Designing an antibody Fv against an archaeal dCTP deaminase

The target is an archaeal dCTP deaminase: MAVLNDREIEDRIRQGMLITGDYDIKLVTPNGYDVRADIIRVSDMEKKDAADIPSNSHFFISTMETINLPPDITAQIWIRSSYARKGIIGSFGFIDAGFRGQLTLSFYNSSGESLRISRGERVAQVVFLAMSSAAERDYSSRSGKYQNSSGIKLS

The starting Fv, with its heavy and light chains each numbered sequentially, is: VH: EVQLVESGGGLVQPGGSLRLSCATSGYTFTKHTIHWMRQAPGKGLEWVAGINPKSGFTSHNQRFMDRFTISVDKSTSTAYMQMNSLRAEDTAVYYCARYNSYERGRYIFALDVWGQGTLVTVSS VL: DIQMTQSPSSLSASVGDRVTITCRASQDIGIYLNWYQQKPGKAPKLLIYYAKDLQSGVPSRFSGSGSGTDYTLTISSLQPEDFATYYCQQNYRLPWTFGQGTKVEIK

A model of the two together, with the target as the first chain:
Amino acid sequence: MAVLNDREIEDRIRQGMLITGDYDIKLVTPNGYDVRADIIRVSDMEKKDAADIPSNSHFFISTMETINLPPDITAQIWIRSSYARKGIIGSFGFIDAGFRGQLTLSFYNSSGESLRISRGERVAQVVFLAMSSAAERDYSSRSGKYQNSSGIKLS
Amino acid sequence: EVQLVESGGGLVQPGGSLRLSCATSGYTFTKHTIHWMRQAPGKGLEWVAGINPKSGFTSHNQRFMDRFTISVDKSTSTAYMQMNSLRAEDTAVYYCARYNSYERGRYIFALDVWGQGTLVTVSS
Amino acid sequence: DIQMTQSPSSLSASVGDRVTITCRASQDIGIYLNWYQQKPGKAPKLLIYYAKDLQSGVPSRFSGSGSGTDYTLTISSLQPEDFATYYCQQNYRLPWTFGQGTKVEIK
Repeated sequence: MAVLNDREIEDRIRQGMLITGDYDIKLVTPNGYDVRADIIRVSDMEKKDAADIPSNSHFFISTMETINLPPDITAQIWIRSSYARKGIIGSFGFIDAGFRGQLTLSFYNSSGESLRISRGERVAQVVFLAMSSAAERDYSSRSGKYQNSSGIKLS
Repeated sequence: EVQLVESGGGLVQPGGSLRLSCATSGYTFTKHTIHWMRQAPGKGLEWVAGINPKSGFTSHNQRFMDRFTISVDKSTSTAYMQMNSLRAEDTAVYYCARYNSYERGRYIFALDVWGQGTLVTVSS
Repeated sequence: DIQMTQSPSSLSASVGDRVTITCRASQDIGIYLNWYQQKPGKAPKLLIYYAKDLQSGVPSRFSGSGSGTDYTLTISSLQPEDFATYYCQQNYRLPWTFGQGTKVEIK
């Protein structure tokens, strides 16, 4: 498997794959794309502008961007180092080939302090990996549970 | 020599269907995406859809909704566009073209080779 | 969708004239702007890609310039085979869109 570089990511985005919807090409990194917070869910309440995350609390963030993976590309999600240094833990799944939808990112504030997160803030990097060959049956033809997700999807 | 040749156009009644073909030669079929454009008589060009033959990934102009679907046959190096529920306003010459992203150390990002087109006429 | 507006819609010129065609995008598309030539009854032919780069086999009298939202195609000395319709096209964001065309006619 090979990680896509910035040129390869941009070319695919311009052809309608990897990321669609509310994206900004300037968020492409040397080897990924920085996704931004849209809706923040903490203490069973959704916040649309900003949220204060209490210490020792789970929270969820939906992304402004929509993922749109072809059958031969999969993706990983990596927490930003600034969040990790503050004691924020990311609990992210692997993004299956063929997945389309906004992401729901799961975090835990393990620090002793409250954390403020605002809409539009970069919260994670998505790294795209070329598979050795296309999936025979991709995400939509297998489980497909979160296919076409928008907003925060927990079930 | 890189060539794309469209076929399958013709006269069809409103509500009918046609399948267009784009036969390719002179290059490695799976290395380039293929796109369909159309041009109504006396009018400009409009992008319809594209397909990556390697992955099967497709993109569509939402203006056409789900009426047009595209596919490939790797064994014959041919792309197809199935057109359903045709309307009079779909009357046009339909072109397929090869998209070239990168060649010999240079970024291109353009439709560098086009077929000669096939005419679709939708009328009563 | 990104709107592409060409100017003029048509022009008349003589062999040897310098011809300038402009294209304006409704938003910043950087250098992701292509130019095509189309003769009556024929498929479009790529002339310029990446705003300014000349496609292989295209005569050097053709040149492109611009970035952001404003682009220009120039023919330095018009030849008989250059009477055609010219289209700009953005491939910055789907759906890819074309300008309405500029018809270059014999005066």

All structures and binding effects here are computed, and it would take experiments to confirm them.

The first mutant combines heavy F57S and S59H with light Y32E and W96Y, and its predicted engagement of the target wanes. In the starting design, which is the baseline, heavy F57 covers target G16, M17, N68 and P70, while heavy S59 grazes target Q15. Light Y32 and W96 both hydrogen-bond to target R14, the latter through the target's backbone. The mutant cannot be placed reliably, so its contacts are unknown, but removing two aromatic rings and shrinking a third plausibly costs buried surface.

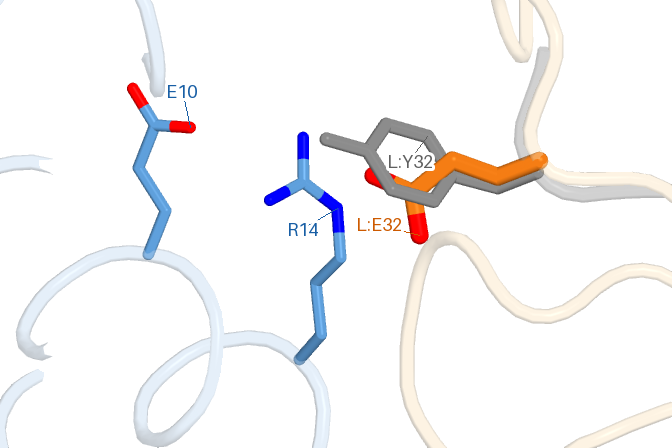
Light Y32E is overlaid on the baseline pose near target E10 and R14, with the old side chain gray, the new one orange and target residues blue. In every panel, a dashed line is a polar contact in that particular model; the text counts only contacts that most of the models share.

Pairing heavy S101T with light Y92F probably lowers affinity, according to the model. In the baseline, heavy S101 hydrogen-bonds to target D11 and light Y92 rests against target I25. One change adds a methyl group and the other removes a hydroxyl. With no dependable structure for the mutant, the contacts do not explain why such conservative changes hurt.

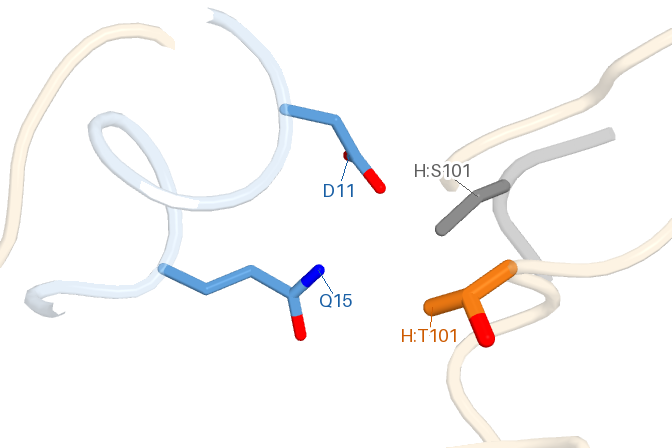
Heavy S101T is laid onto the baseline pose beside target D11 and Q15.

As far as binding goes, light Y32L with light Y92R is predicted to be detrimental. Leucine cannot make the hydrogen bond that light Y32 forms with target R14, and arginine puts a charge where a ring lay against the nonpolar target I25. Either could matter, although the new arrangement is uncertain.

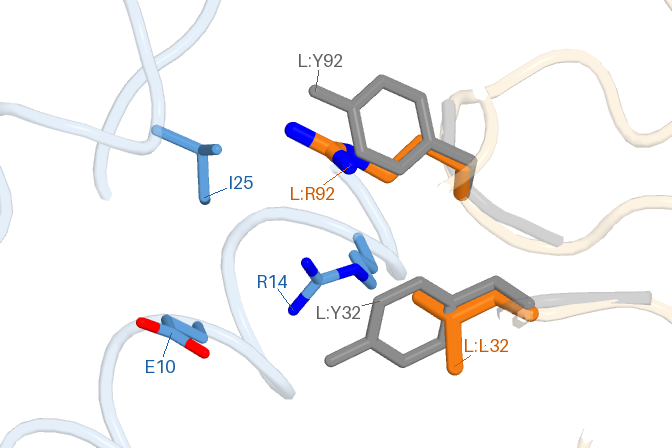
Light Y92R and Y32L are superimposed on the baseline pose with target E10, R14 and I25.

A mutant carrying heavy N52M and Y107E with light N91T and W96E is expected to bind far less tightly than the baseline. Heavy N52 and light N91 only brush target M17 and R14, respectively. The rings do more: heavy Y107 lies against target R7, and light W96 meets both target Q15 and the R14 backbone. No clear pose emerges, but burying glutamate in place of tryptophan is one likely cost.

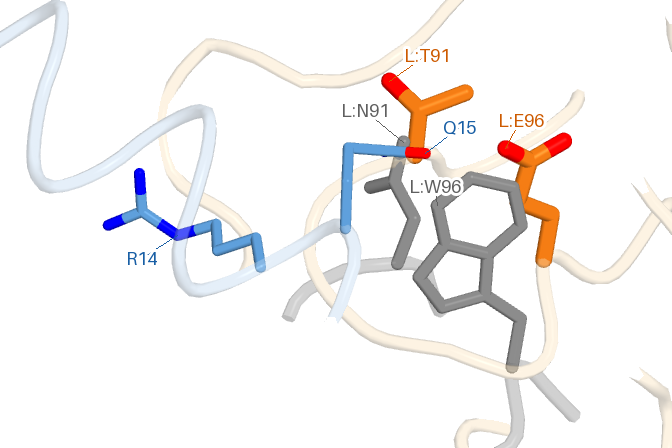
Light W96E and N91T appear with target R14 and Q15.

With heavy N52Y and S101K, modelled engagement of the target weakens. Both changes enlarge small side chains, one at the edge of target M17 and one hydrogen-bonded to target D11. Lysine could in principle pair with that aspartate, but no trustworthy pose shows it doing so. Opposite charges help only if the side chains have room to meet.

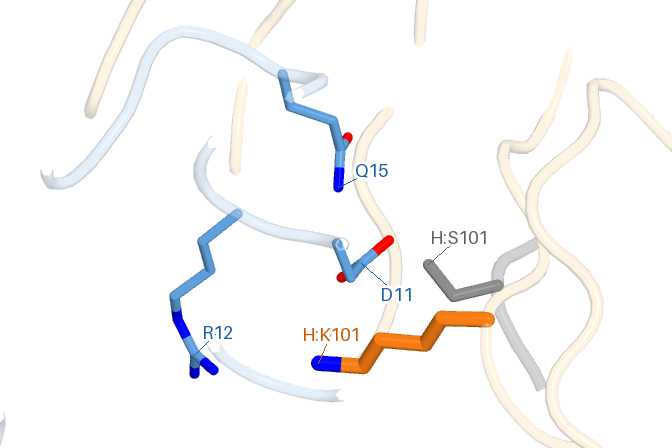
Heavy S101K is shown with target D11, R12 and Q15.

Per the model, light Y32T together with light L94Y probably lowers affinity a great deal. Threonine keeps a hydroxyl but lacks the reach and flat face that light Y32 offers target R14. Light L94 fits against target Q15 and G16, where tyrosine may be too bulky. Both explanations are inferences from the baseline, since the mutant's placement is unresolved.

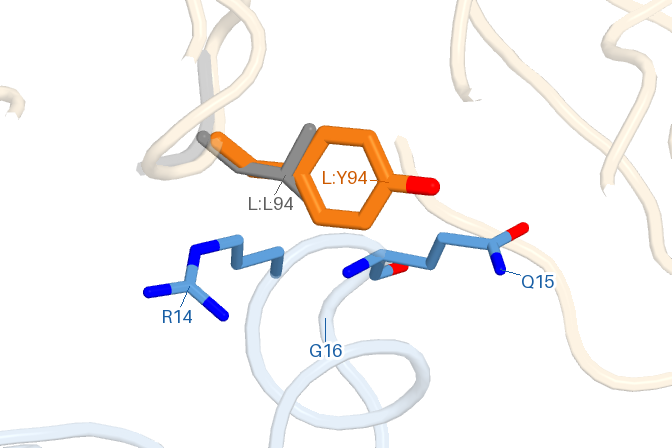
Light L94Y is overlaid on the baseline pose near target R14, Q15 and G16.

For predicted binding, heavy F57V combined with light N91Y, L94N and W96T is detrimental. Valine is probably too small to span the target patch around M17 and P70. The light changes rebuild the surface facing target R14 through G16, adding a ring at a marginal contact and making two hydrophobic residues polar. The complex is too uncertain to show which matters most.

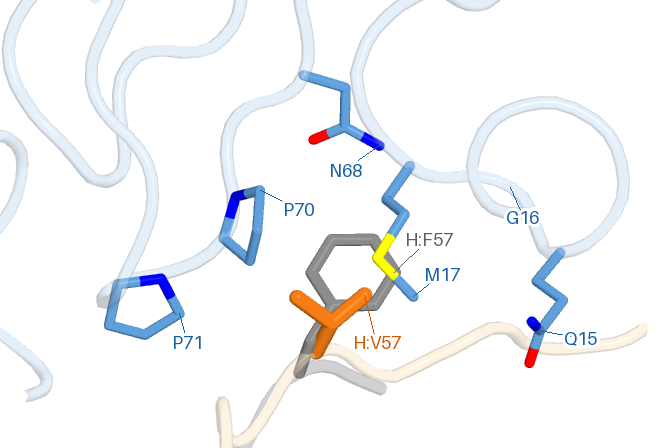
Heavy F57V is set on the baseline pose among target Q15, G16, M17, N68, P70 and P71.

Heavy Y107Q with light Y32A, N91Q and Y92E should, by prediction, bind much less tightly than the baseline. This mutant strips away the tyrosines lying against target R7, R14 and I25, and lengthens the amide near target R14. It has no well-defined pose, consistent with small or flexible side chains being poor substitutes for broad rings.

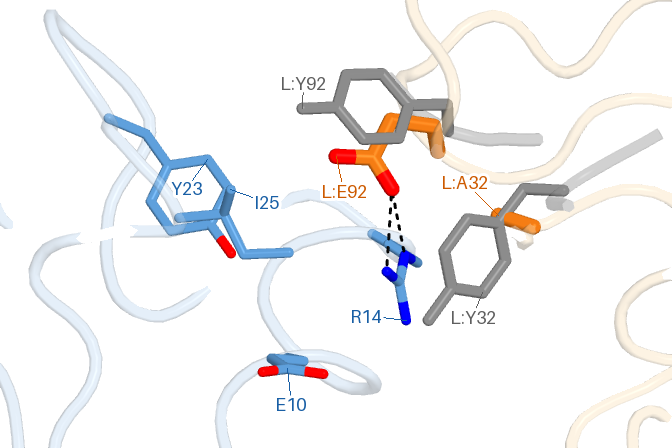
Light Y92E and Y32A appear with target E10, R14, Y23 and I25.

When heavy S55D and F57T accompany light R93G and W96Y, computed engagement of the target declines. Heavy S55 sits against target D72, so aspartate there risks repulsion. The other changes remove the ring over target M17, the side chain against target Y23 and the indole bonded to the target R14 backbone. What replaces these contacts cannot be determined.

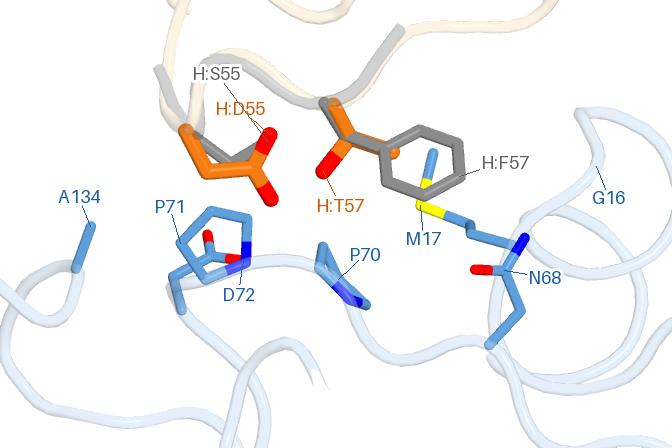
Heavy F57T and S55D are laid onto the baseline pose near target G16, M17, N68 and P70 through D72.

Heavy S101N with light L94G probably reduces affinity in the model. Asparagine can form hydrogen bonds, but its geometry differs from that of the serine facing target D11. Glycine leaves no side chain against target Q15 and G16 and may loosen the loop. Without a credible pose, both remain possible causes.

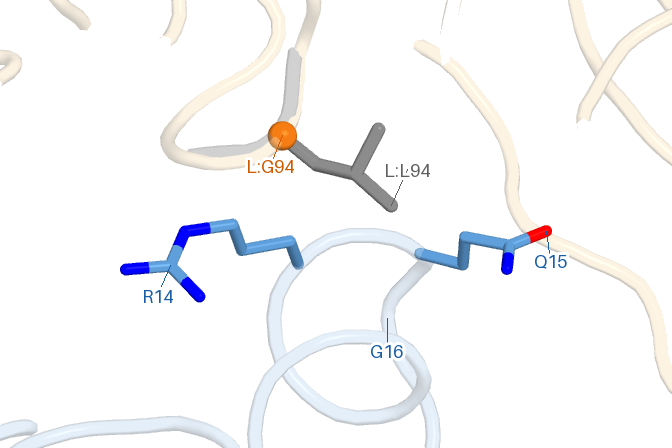
Light L94G is superimposed on the baseline pose beside target R14, Q15 and G16.

In terms of binding, heavy Y99R with heavy Y107R is predicted to be strongly detrimental. Heavy Y99 hydrogen-bonds to target D11 while leaning on target Q15, a double role that arginine may not reproduce despite its complementary charge. At heavy 107, arginine would face the like charge of target R7. No reliable structure is available to check either idea.

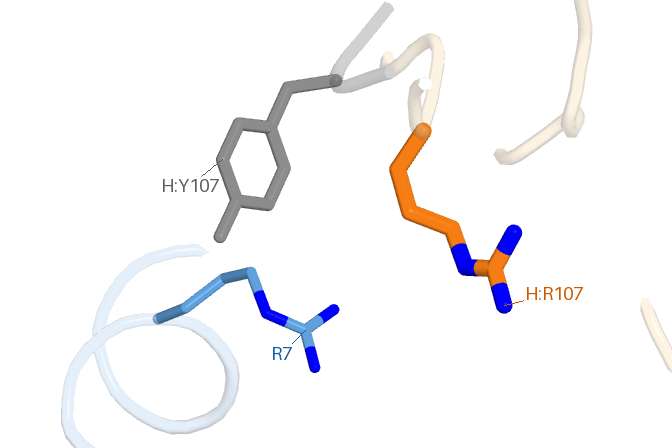
Heavy Y107R is overlaid on the baseline pose next to target R7.

The mutant with heavy N52E and Y102P is expected to bind far more tightly than the baseline. Where asparagine only skimmed target M17, heavy E52 settles against it and forms a salt bridge with target R12, although it also comes near the negative target D72. Heavy 102 makes no consistent contact as either residue. Elsewhere, heavy S55 gains target P71 and heavy F109 gains target R7, while heavy S101 loses its hydrogen bond to target D11. The glutamate offers the more visible explanation, but proline could act through loop shape, and this mutant does not separate them. Both changes enter the baseline.

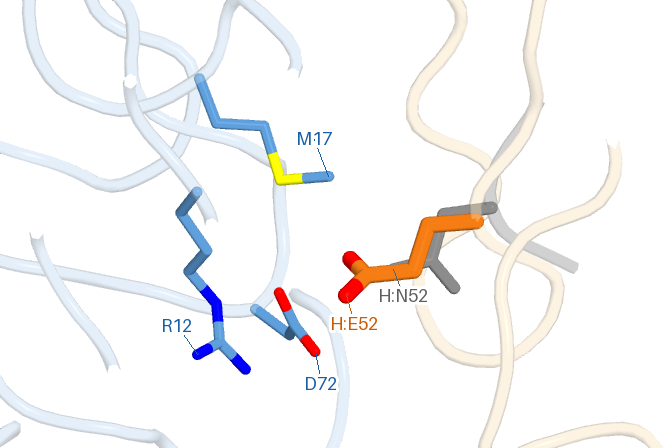
Heavy N52E is shown with target R12, M17 and D72.

Adding heavy F57M, Y99G and G105P with light N91R makes predicted engagement fall sharply. Methionine trades the rigid ring over target M17 and P70 for a flexible chain, and glycine deletes the tyrosine serving target D11 and Q15. Proline constrains a loop position with no regular contact, while arginine brings positive charge near target R14. The pose is indeterminate, and the baseline stands.

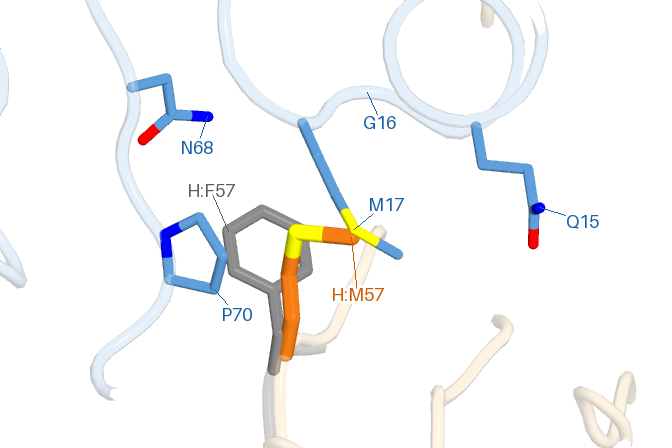
Heavy F57M is set on the baseline pose among target Q15, G16, M17, N68 and P70.

According to the model, heavy Y99L and F109Y with light Y32F and W96Y probably lower affinity substantially. These changes look mild, yet they remove the hydroxyls bonded to target D11 and R14 and the indole NH suited to the target R14 backbone. They also add a hydroxyl where heavy F109 meets target R7 and D11. No firm pose results, which suggests that hydrophobic bulk alone is insufficient here.

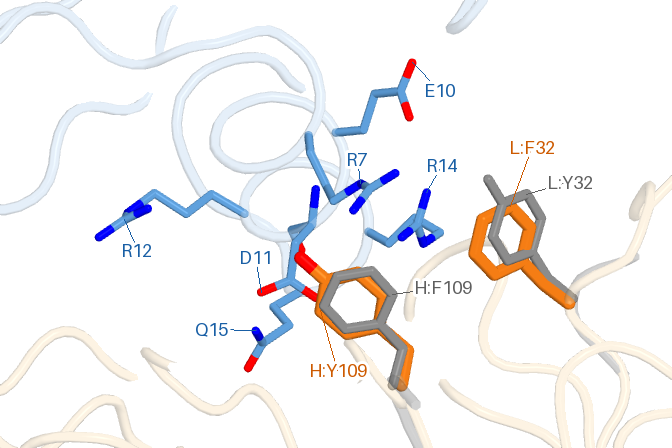
Heavy F109Y and light Y32F are laid onto the baseline pose with target R7, E10, D11, R12, R14 and Q15.

As far as computed binding goes, heavy S55M, F57Y and F109Y with light L94N are highly detrimental. The Fv adopts a different pose. Heavy 55 moves from target P71 and D72 to Y23, and heavy 57 leaves its patch for target R14, Y23 and I25, hydrogen-bonding to the backbone of the last. Heavy 109 shifts from target R7 and D11 to M17 and P70 and hydrogen-bonds to target N68, while light 94 loses its hold on target Q15 and G16. New hydrogen bonds evidently need not repay the loss of an existing fit, and the mutant is discarded.

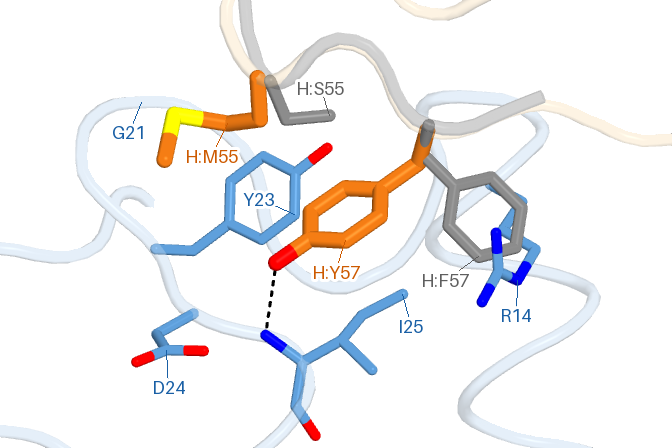
Heavy F57Y and S55M are shown near target R14, G21, Y23, D24 and I25, with the old binder laid onto the new pose.

The mutant with heavy P102Y and light I31S, Y92F and L94V should bind more tightly than the baseline, the model predicts. Light F92 keeps the contact with target I25, and light V94 keeps those with target Q15 and G16. Heavy 102 and light 31 have no lasting contact before or after, while heavy F57 gains target L69 and loses G16. These small shifts do not clearly explain the gain. However, restoring heavy Y102 suggests that the proline is dispensable and points to heavy E52 as the likelier source of the earlier improvement. This mutant becomes the baseline.

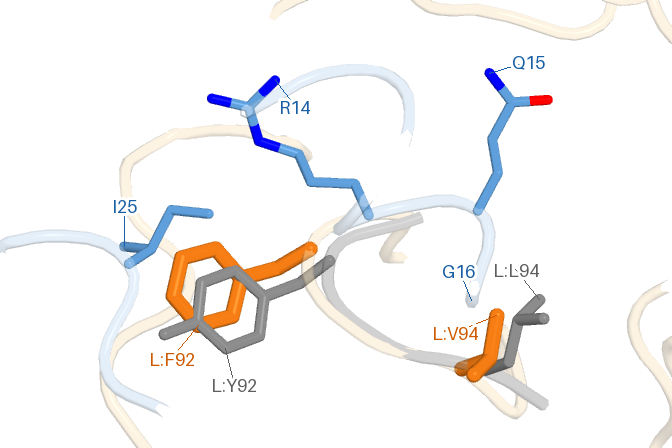
Light L94V and Y92F appear with target R14, Q15, G16 and I25.

With light Y50Q, D53N, F92Y and V94I, predicted engagement of the target intensifies. Light 50 and 53 make no persistent contact in either form. The restored light Y92 still meets target I25, light I94 still meets target Q15 and G16, and heavy F57 regains target G16. Isoleucine keeps the branching of valine and adds a carbon, so it may fill the space better, but its contribution is not isolated. All four changes are kept.

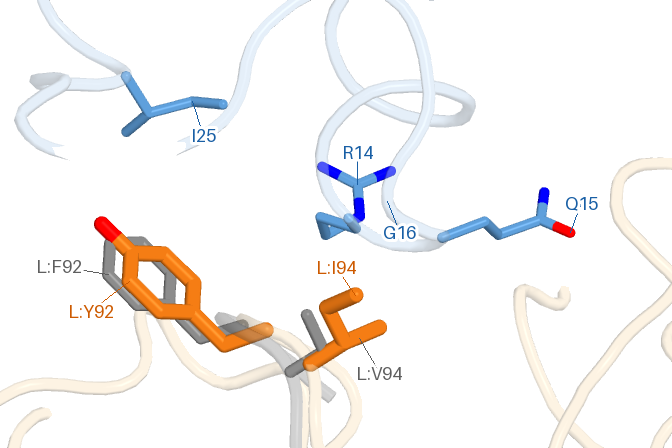
Light V94I and F92Y are shown with target R14, Q15, G16 and I25.

This last mutant is the best design overall and is predicted to bind far better than the start. It retains heavy N52E and light I31S, Y50Q, D53N and L94I, giving the sequence: VH: EVQLVESGGGLVQPGGSLRLSCATSGYTFTKHTIHWMRQAPGKGLEWVAGIEPKSGFTSHNQRFMDRFTISVDKSTSTAYMQMNSLRAEDTAVYYCARYNSYERGRYIFALDVWGQGTLVTVSS VL: DIQMTQSPSSLSASVGDRVTITCRASQDIGSYLNWYQQKPGKAPKLLIYQAKNLQSGVPSRFSGSGSGTDYTLTISSLQPEDFATYYCQQNYRIPWTFGQGTKVEIK

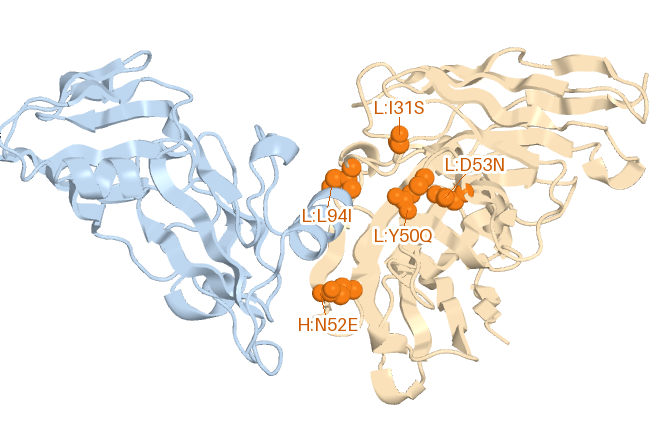
The whole final complex shows the target in pale blue, the binder in pale orange and the side chains that differ from the start as orange spheres.

The predictions favor a binder that surrounds the target's D11, R14 and Q15 with aromatic side chains able to hydrogen-bond. Heavy Y99 serves target D11 and Q15, light Y32 serves target R14, and light W96 serves target Q15 and the R14 backbone. Small hydroxyl residues complete the final network: heavy T33 bonds to target Q15, heavy S59 to that residue's backbone, and heavy S101 once more to target D11.

Around this center, the predictions favor phenylalanine at heavy 57, spanning target G16, M17 and N68 through P70, with a small serine at heavy 55 beside target P71 and D72. Heavy Y107 and F109 cover target R7 and D11, and light R93 lies along target Y23 while bonding to the target G21 backbone. Light 92 accepts tyrosine or phenylalanine against target I25, and light 94 suits a branched aliphatic residue. Glutamate is favored at heavy 52 against target M17, although it remains near target D72 and its salt bridge to target R12 is not seen in the final complex.

The predictions disfavor mutants that replace the central rings, even with similar ones, enlarge heavy S101, put a charge at light 92 or heavy 107, or place glycine, asparagine or tyrosine at light 94. Because these changes always come in groups, each warning is provisional. The favored course is to preserve the aromatic contacts and their hydrogen bonds while refining the fit beside them.